The starting design was an 86-residue helical minibinder set against the HTH-type transcriptional activator HxlR from Actinomycetes.

Target sequence: MAHQTVRHPGLPDDPRARVTEPAPDCPVEIALAALHGRWTTLVVRELLQGDRSFSELRAALPVLSDKVLTDRLARLAEAGVVARERTPGWPPRVRYSLTPRGRGLGPVLQALWDWGAQAASS

Starting binder sequence: PSLDEEVDDFLEDLLGDASLVESEEGVAETAEEYSSILLEGERKGHISLDDLIRLVRRAIRKRAGRLDRFARKVFERVLRALEEAQ

The two are predicted to dock like this:
Amino acid sequence: MAHQTVRHPGLPDDPRARVTEPAPDCPVEIALAALHGRWTTLVVRELLQGDRSFSELRAALPVLSDKVLTDRLARLAEAGVVARERTPGWPPRVRYSLTPRGRGLGPVLQALWDWGAQAASS
Amino acid sequence: PSLDEEVDDFLEDLLGDASLVESEEGVAETAEEYSSILLEGERKGHISLDDLIRLVRRAIRKRAGRLDRFARKVFERVLRALEEAQ
């Protein structure tokens, strides 16, 4: 038997697959939770271009309300995807960036797009 | 950017953060934190207390009808703390 990393948890032929229901600690469920909600992927995509202030994010996503933007940034920070950093001085200045873990969502979003685009043309 | 614009940008970030508060205990803790940060500017001579009060009131007004209930409570406490420091 070739050594393999489980790429599709729950597949019948995976000797480590005993998953019969969603679990919060499942890596797929963790990724889905981090990307959950309208606008979340667009916020991540904007930050993939570089760090931003709140005002710069608003300008990049002008249809998005301030409350939704703030909520998405907070949830992404709780998930370890976004870092919110305050510059010393008064008044403090606040910048948002992707963590190393958050930058890893770039290829994930690309795969989702690729899959969706292929399904639409099949 | 002017000092007023920099303070306004910071207040907008705080107003957004305050929308995440979900309890009365969180309101009190958050208001104390924000008041401390804002009053530091006055204590260090960056801004007058009158200007702080004016800018906080303006930030609340700009968000009128869209301000979350707990965020409103936080900033009303902040405003009261600034007024009591006068």

All structures and outcomes described here were computed predictions, with none measured in a laboratory.

The binder's first helix lay across the target, with Glu6, Val7 and Phe10 against a target loop formed by Trp90, Pro91 and Pro92. Binder Ile37, His46, Ile47 and Leu52 met the same loop. Farther along the first helix, Asp13 reached the target's strand residues Arg84, Val94 and Tyr96, while binder Arg63 and Asp68 formed salt bridges with Asp66 and Lys67 on a target helix.

## Variant 1: D17E

Binder Asp17, in the first helix, only grazed target Thr70 and Arg84. With D17E in place, the binder was predicted to outbind the starting design, and it became the current lead. Glu17 formed a salt bridge with Arg84, probably because the extra methylene brought its carboxylate within reach. Binder Gly16 and Ser19 also gained backbone hydrogen bonds to target Thr70 and Lys67.

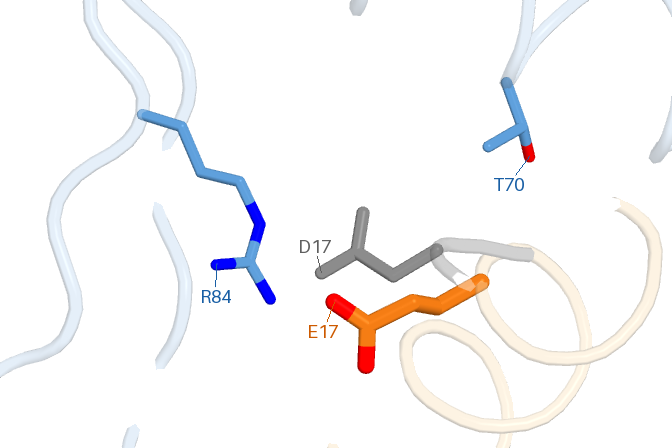
D17E beside target Thr70 and Arg84, with the old side chain gray, the new one orange and target residues blue. These views use one predicted model apiece and draw its polar contacts as dashes; the discussion ignores those that don't recur across predictions.

## Variant 2: F10I

Binder Phe10, in the first helix, rested against target Arg86, Pro91, Pro92 and Val94. The predicted binding outlook for F10I was strongly negative, and the substitution was dropped. Ile10 touched target Trp90 and both prolines, but binder Glu6 and Val7 lost their packing on that loop. A shorter, branched side chain probably could not replace the ring's broad face.

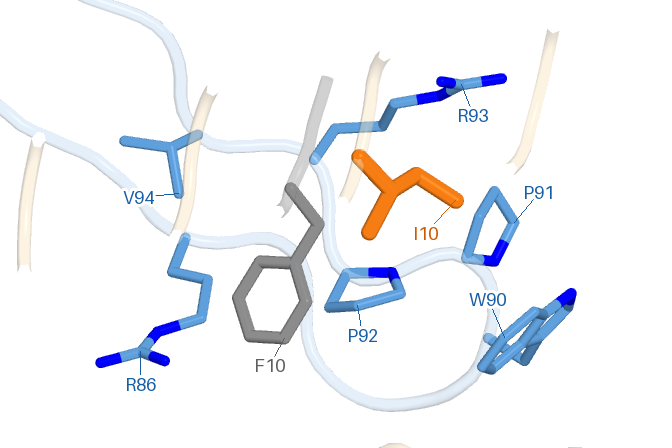
F10I with target Arg86 and the stretch from Trp90 to Val94.

## Variant 3: P1N+V7A

The binder's terminal Pro1 brushed target Arg93, and Val7 in the first helix lay against target Trp90 and Pro91. Carrying P1N+V7A, the binder was expected to be much weaker than the current lead. Asn1 found no steady partner, Ala7 scarcely reached Pro91, and binder Phe10 and Ile37 lost contacts with the loop. Loss of valine's bulk seemed the likelier cause, although neither substitution was tested alone.

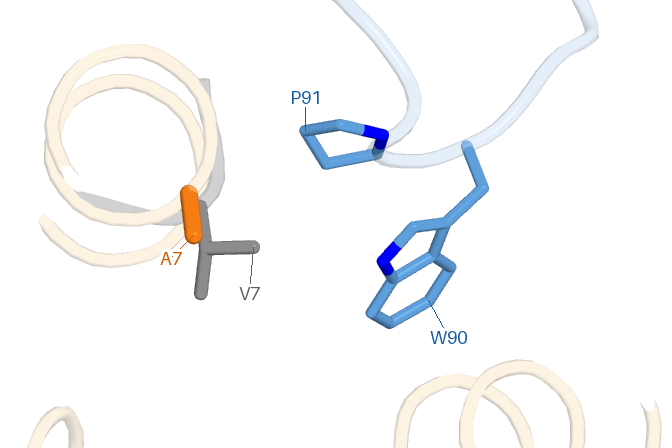
V7A beside target Trp90 and Pro91.

## Variant 4: F10V+L38P

Binder Phe10 covered the target's loop prolines, Arg86 and Val94, while Leu38 in the second helix skimmed target Trp90. With F10V+L38P in place, the modelled binder fell far short of the current lead. It could not be placed on the target with confidence. Valine may have removed needed packing and proline may have disrupted the helix, but their effects could not be separated.

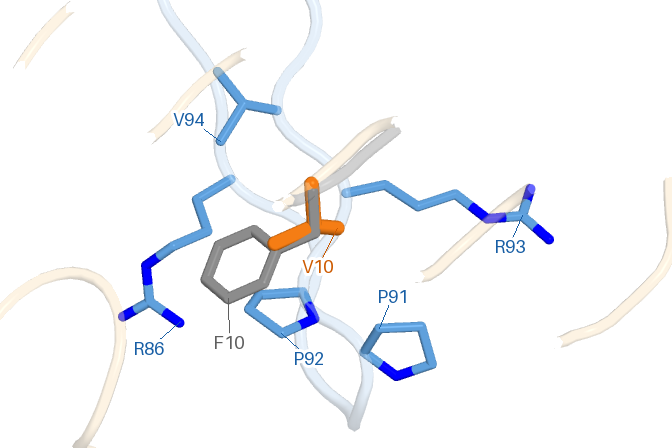
F10V with target Arg86 and the stretch from Pro91 to Val94.

## Variant 5: D13Q

Binder Asp13 formed a salt bridge with target Arg84, touched Val94 and hydrogen-bonded to Tyr96. The computed binding outlook for D13Q was positive, and the variant became the current lead. Gln13 gave up the salt bridge but kept the hydrogen bond and packed against both Val94 and Tyr96. With binder Glu17 already paired to Arg84, a neutral amide was plausibly easier to bury here than a second carboxylate.

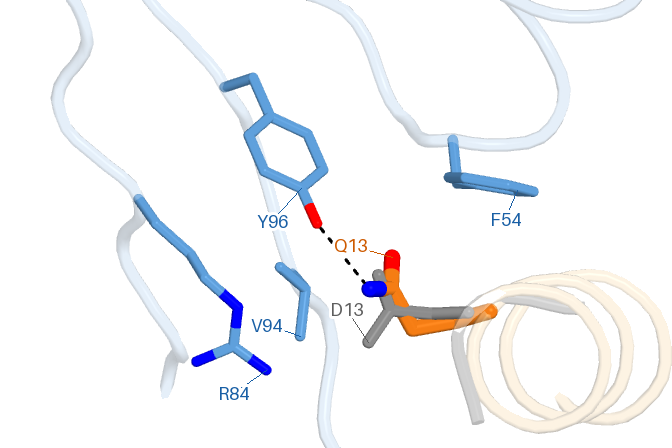
D13Q among target Phe54, Arg84, Val94 and Tyr96.

## Variant 6: G16S

Binder Gly16, in the first helix, made a backbone hydrogen bond to target Thr70. Carrying G16S, the binder was predicted to be weaker than the current lead. Ser16 touched target Phe54, but the hydrogen bond was gone. Even a small side chain seemed to hinder the close approach that glycine allowed.

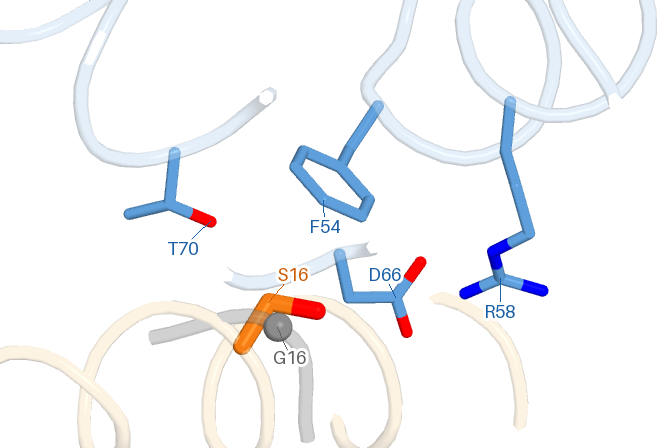
G16S with target Phe54, Arg58, Asp66 and Thr70.

## Variant 7: G16H+I47F

Binder Gly16 bonded to target Thr70, and Ile47, in a binder loop, leaned on target Trp90. With G16H+I47F in place, predicted binding fell far below that of the current lead. His16 met target Phe54 and Asp66 but lacked the bond to Thr70, while Phe47 still touched Trp90. Crowding at position 16 would fit the serine result, although the larger Phe47 may have contributed.

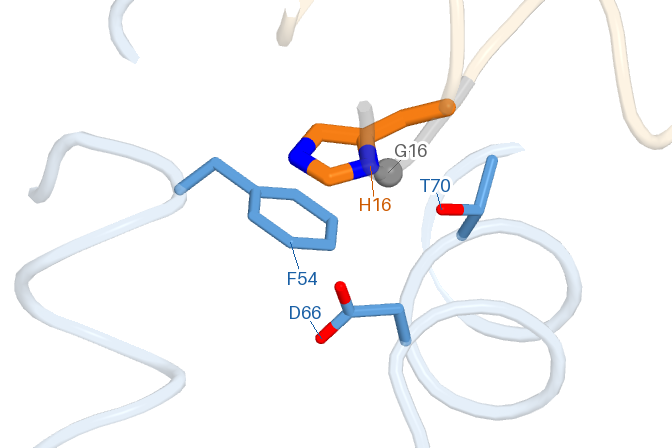
G16H with target Phe54, Asp66 and Thr70.

## Variant 8: E17D

Binder Glu17 held a salt bridge with target Arg84, and E17D restored the starting residue. The predicted binding outlook was positive, making this the current lead, with D13Q its only difference from the start. Asp17 now formed the salt bridge it had originally lacked. The contacts did not explain its advantage, but the reversal suggested that the preferred length at position 17 depended on the residue one turn away at position 13.

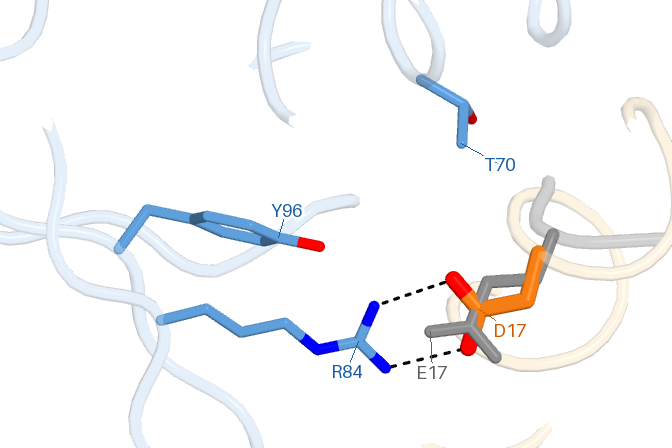
E17D beside target Thr70, Arg84 and Tyr96.

## Variant 9: F10L+G41W

Binder Phe10 sat on target Pro91 and Pro92, and Gly41 in the second helix made glancing contact with target Trp90. Carrying F10L+G41W, the binder was expected to be far weaker than the current lead. No reliable bound arrangement emerged. Leucine removed the aromatic ring and tryptophan added bulk beside the target loop, and either could have spoiled the fit.

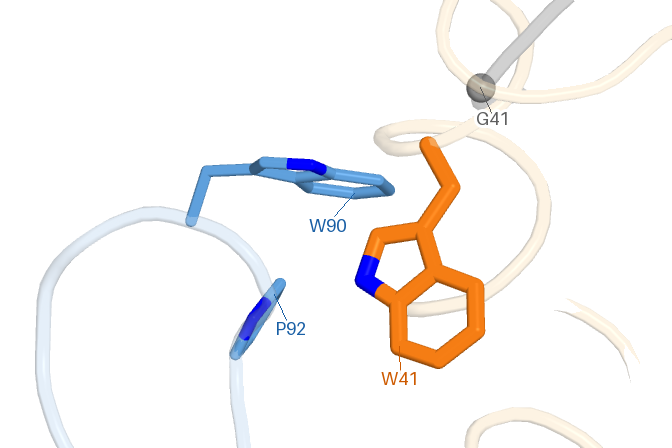
G41W beside target Trp90 and Pro92.

## Variant 10: L20H

Binder Leu20, late in the first helix, lay against target Thr70 and Asp71. With L20H in place, the modelled binder appeared to match the current lead, which was retained. His20 touched the same residues, suggesting that this polar patch accepted either side chain.

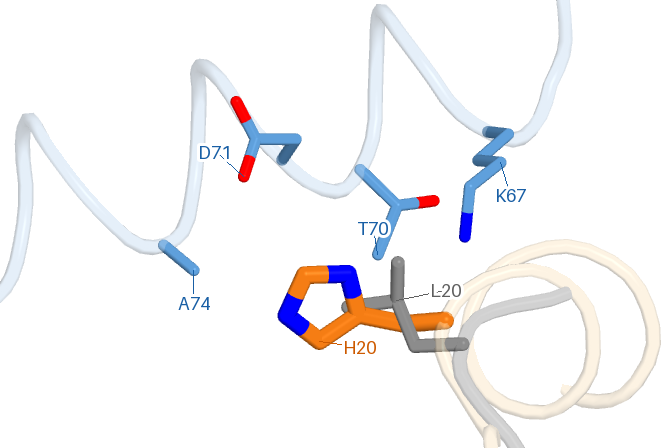
L20H with target Lys67, Thr70, Asp71 and Ala74.

## Variant 11: D17Q

Binder Asp17 was paired with target Arg84. The computed binding outlook for D17Q was negative, so aspartate stayed. Gln17 made only faint contact with target Thr70 and Arg84. Since both acids had been able to form the salt bridge, the missing charge was the likely reason.

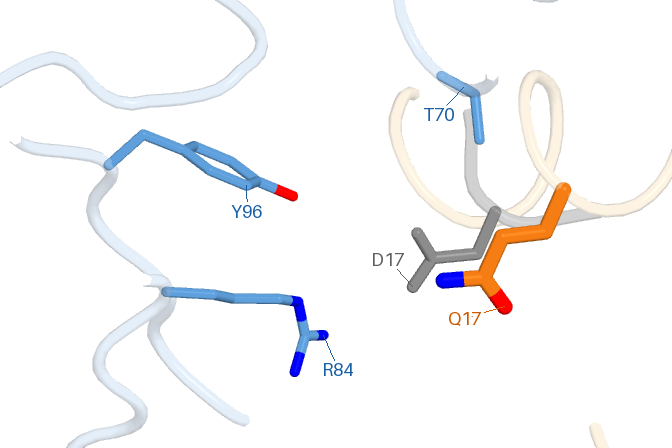
D17Q beside target Thr70, Arg84 and Tyr96.

## Variant 12: Q13W+L38M

Binder Gln13 packed against target Val94 and Tyr96 and hydrogen-bonded to the latter, while binder Leu38 grazed target Trp90. Carrying Q13W+L38M, the binder was predicted to be much weaker than the current lead. Met38 remained marginal, but Trp13 spread over target Arg84, Glu85, Arg86 and Val94 without bonding to Tyr96. The binder shifted, and its Gly16 and Ser19 lost contacts with the target helix. The bulky indole was a plausible cause, though it was not tested alone.

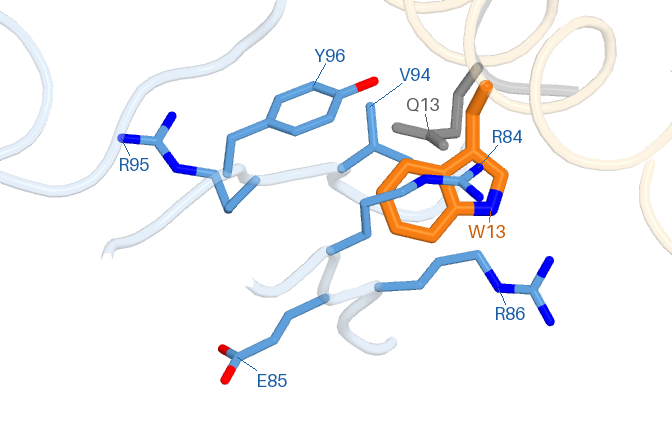
Q13W with target Arg84 to Arg86 and Val94 to Tyr96, the old binder superimposed on the new pose.

## Variant 13: Q13E

Binder Gln13 presented a neutral amide to target Val94 and Tyr96. With Q13E in place, the binder was predicted to underperform the current lead by a wide margin. Glu13 kept those contacts and added a salt bridge to target Arg84, so the contacts alone did not explain the loss. As with Asp13, the charge may have been costly to bury, or may have competed with the acid at binder position 17.

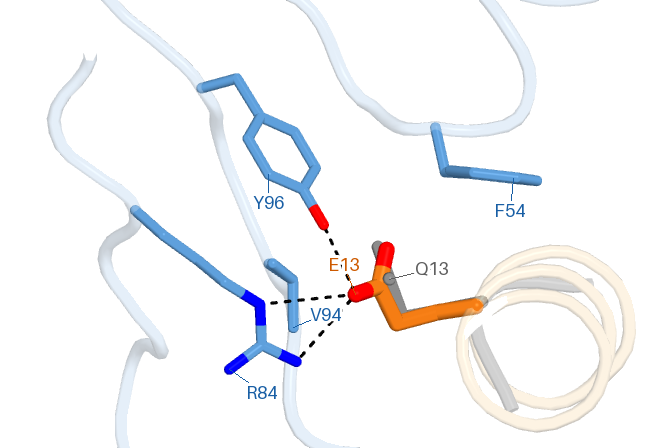
Q13E among target Phe54, Arg84, Val94 and Tyr96.

## Variant 14: E12W

Binder Glu12, in the first helix, formed a salt bridge with target Arg58. The predicted binding outlook for E12W was neutral, and the current lead stood. Trp12 lay against target Ser55 and Arg58, and this packing may have roughly offset the lost charge pair.

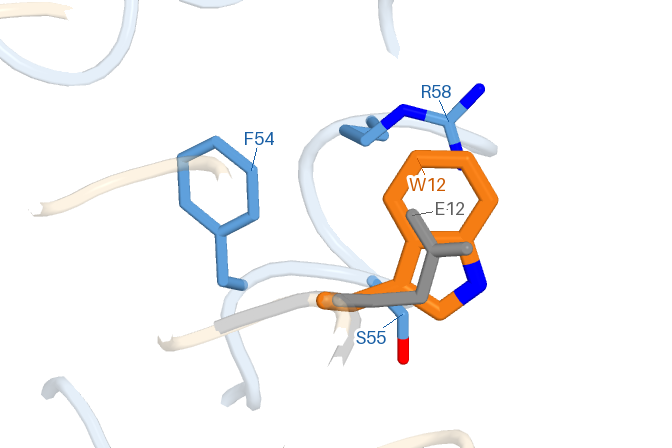
E12W with target Phe54, Ser55 and Arg58.

## Variant 15: E6G

Binder Glu6, early in the first helix, rested on target Pro91. Carrying E6G, the binder was expected to bind about as well as the current lead, and the substitution was not kept. Gly6 hardly reached Pro91, and binder Phe10 also lost its packing on that proline. The glutamate apparently contributed little.

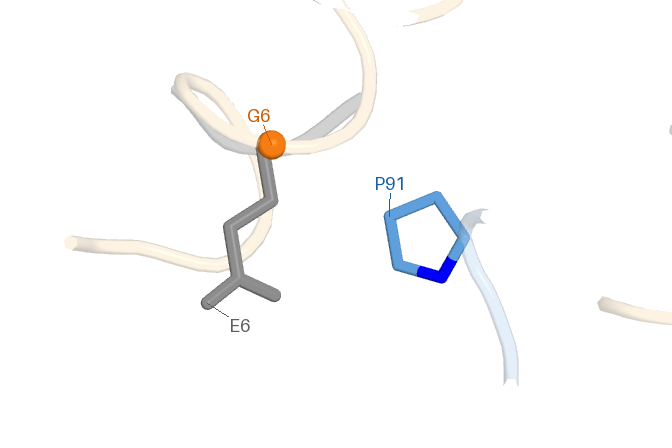
E6G beside target Pro91.

## Variant 16: E42Y+K62E

Neither Glu42 in the binder's second helix nor Lys62 in its third had a steady target contact. With E42Y+K62E in place, the binder was predicted to outbind the current lead and replaced it. The new residues also lacked steady partners. Elsewhere, binder Leu3 and Leu15 gained packing on target Trp90 and Asp66, and binder Arg63 lost both its salt bridge to Asp66 and its proximity to target Arg58. Similar changes had accompanied the neutral L20H and E12W, so the contacts left the gain unexplained.

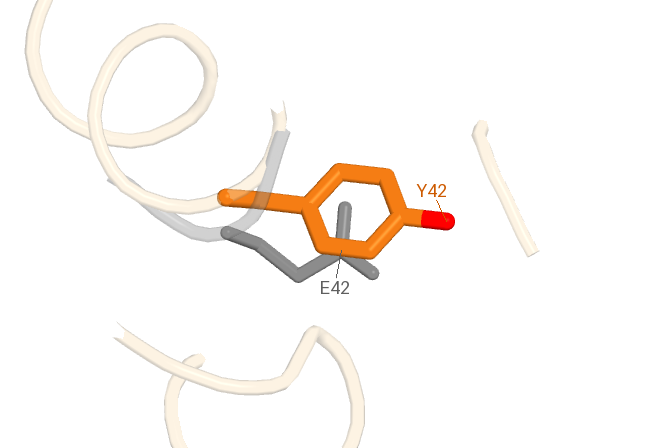
E42Y, with no target residue near enough to be drawn.

## Variant 17: R66K

Binder Arg66, in the third helix, formed a salt bridge with target Asp66 while lying near the like charge of target Arg58. The computed binding outlook for R66K was negative, and arginine was retained. Lys66 stayed near Arg58 but lost the salt bridge. Arginine's longer reach and broad guanidinium group probably suited Asp66 better.

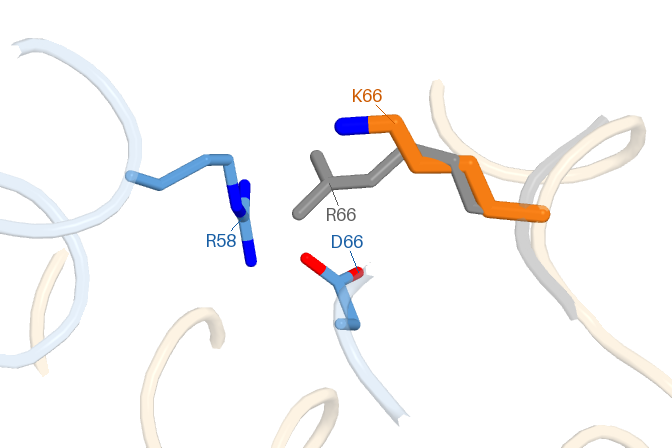
Binder R66K with target Arg58 and Asp66.

## The final design

The best design overall was variant 16, which differed from the start by D13Q+E42Y+K62E. It was predicted to bind far better than the starting design, and its interface was modelled with confidence.

Final binder sequence: PSLDEEVDDFLEQLLGDASLVESEEGVAETAEEYSSILLEGYRKGHISLDDLIRLVRRAIRERAGRLDRFARKVFERVLRALEEAQ

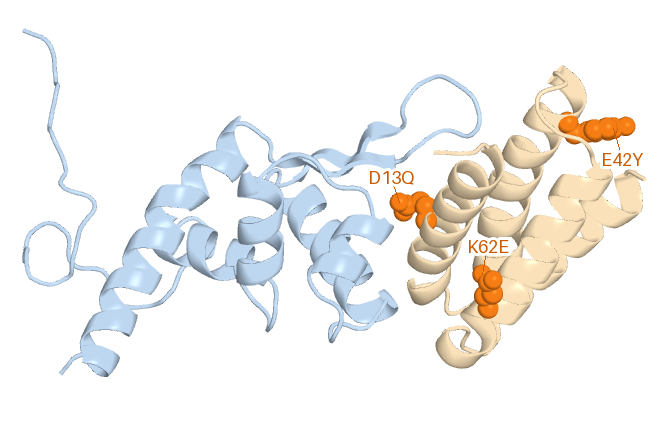
The final complex, with the target pale blue, the binder pale orange and side chains that differ from the start as orange spheres.

At the target's Trp90 to Pro92 loop, the predictions favored a largely hydrophobic cradle built from binder Leu3, Val7, Phe10, Ile37, His46, Ile47 and Leu52. Every variant that replaced Phe10 with an aliphatic residue or shortened Val7 fared far worse, although only F10I was tested alone.

Along the rest of the first helix, they favored a neutral glutamine at position 13 against target Val94 and Tyr96, glycine at 16 beside target Thr70, and an acid at 17 for target Arg84, preferably aspartate once Gln13 was present. In the third helix they preferred arginine at 66 for pairing with target Asp66. Binder Tyr42 and Glu62 were favored as a pair for unclear reasons, while positions 6, 12 and 20 each tolerated the one substitution tried.

The predictions argued against a negative charge at binder position 13, a side chain at 16 and loss of the charge at 17. Less directly, through paired substitutions, they also warned against tryptophan at 13 or 41 and proline within the second helix.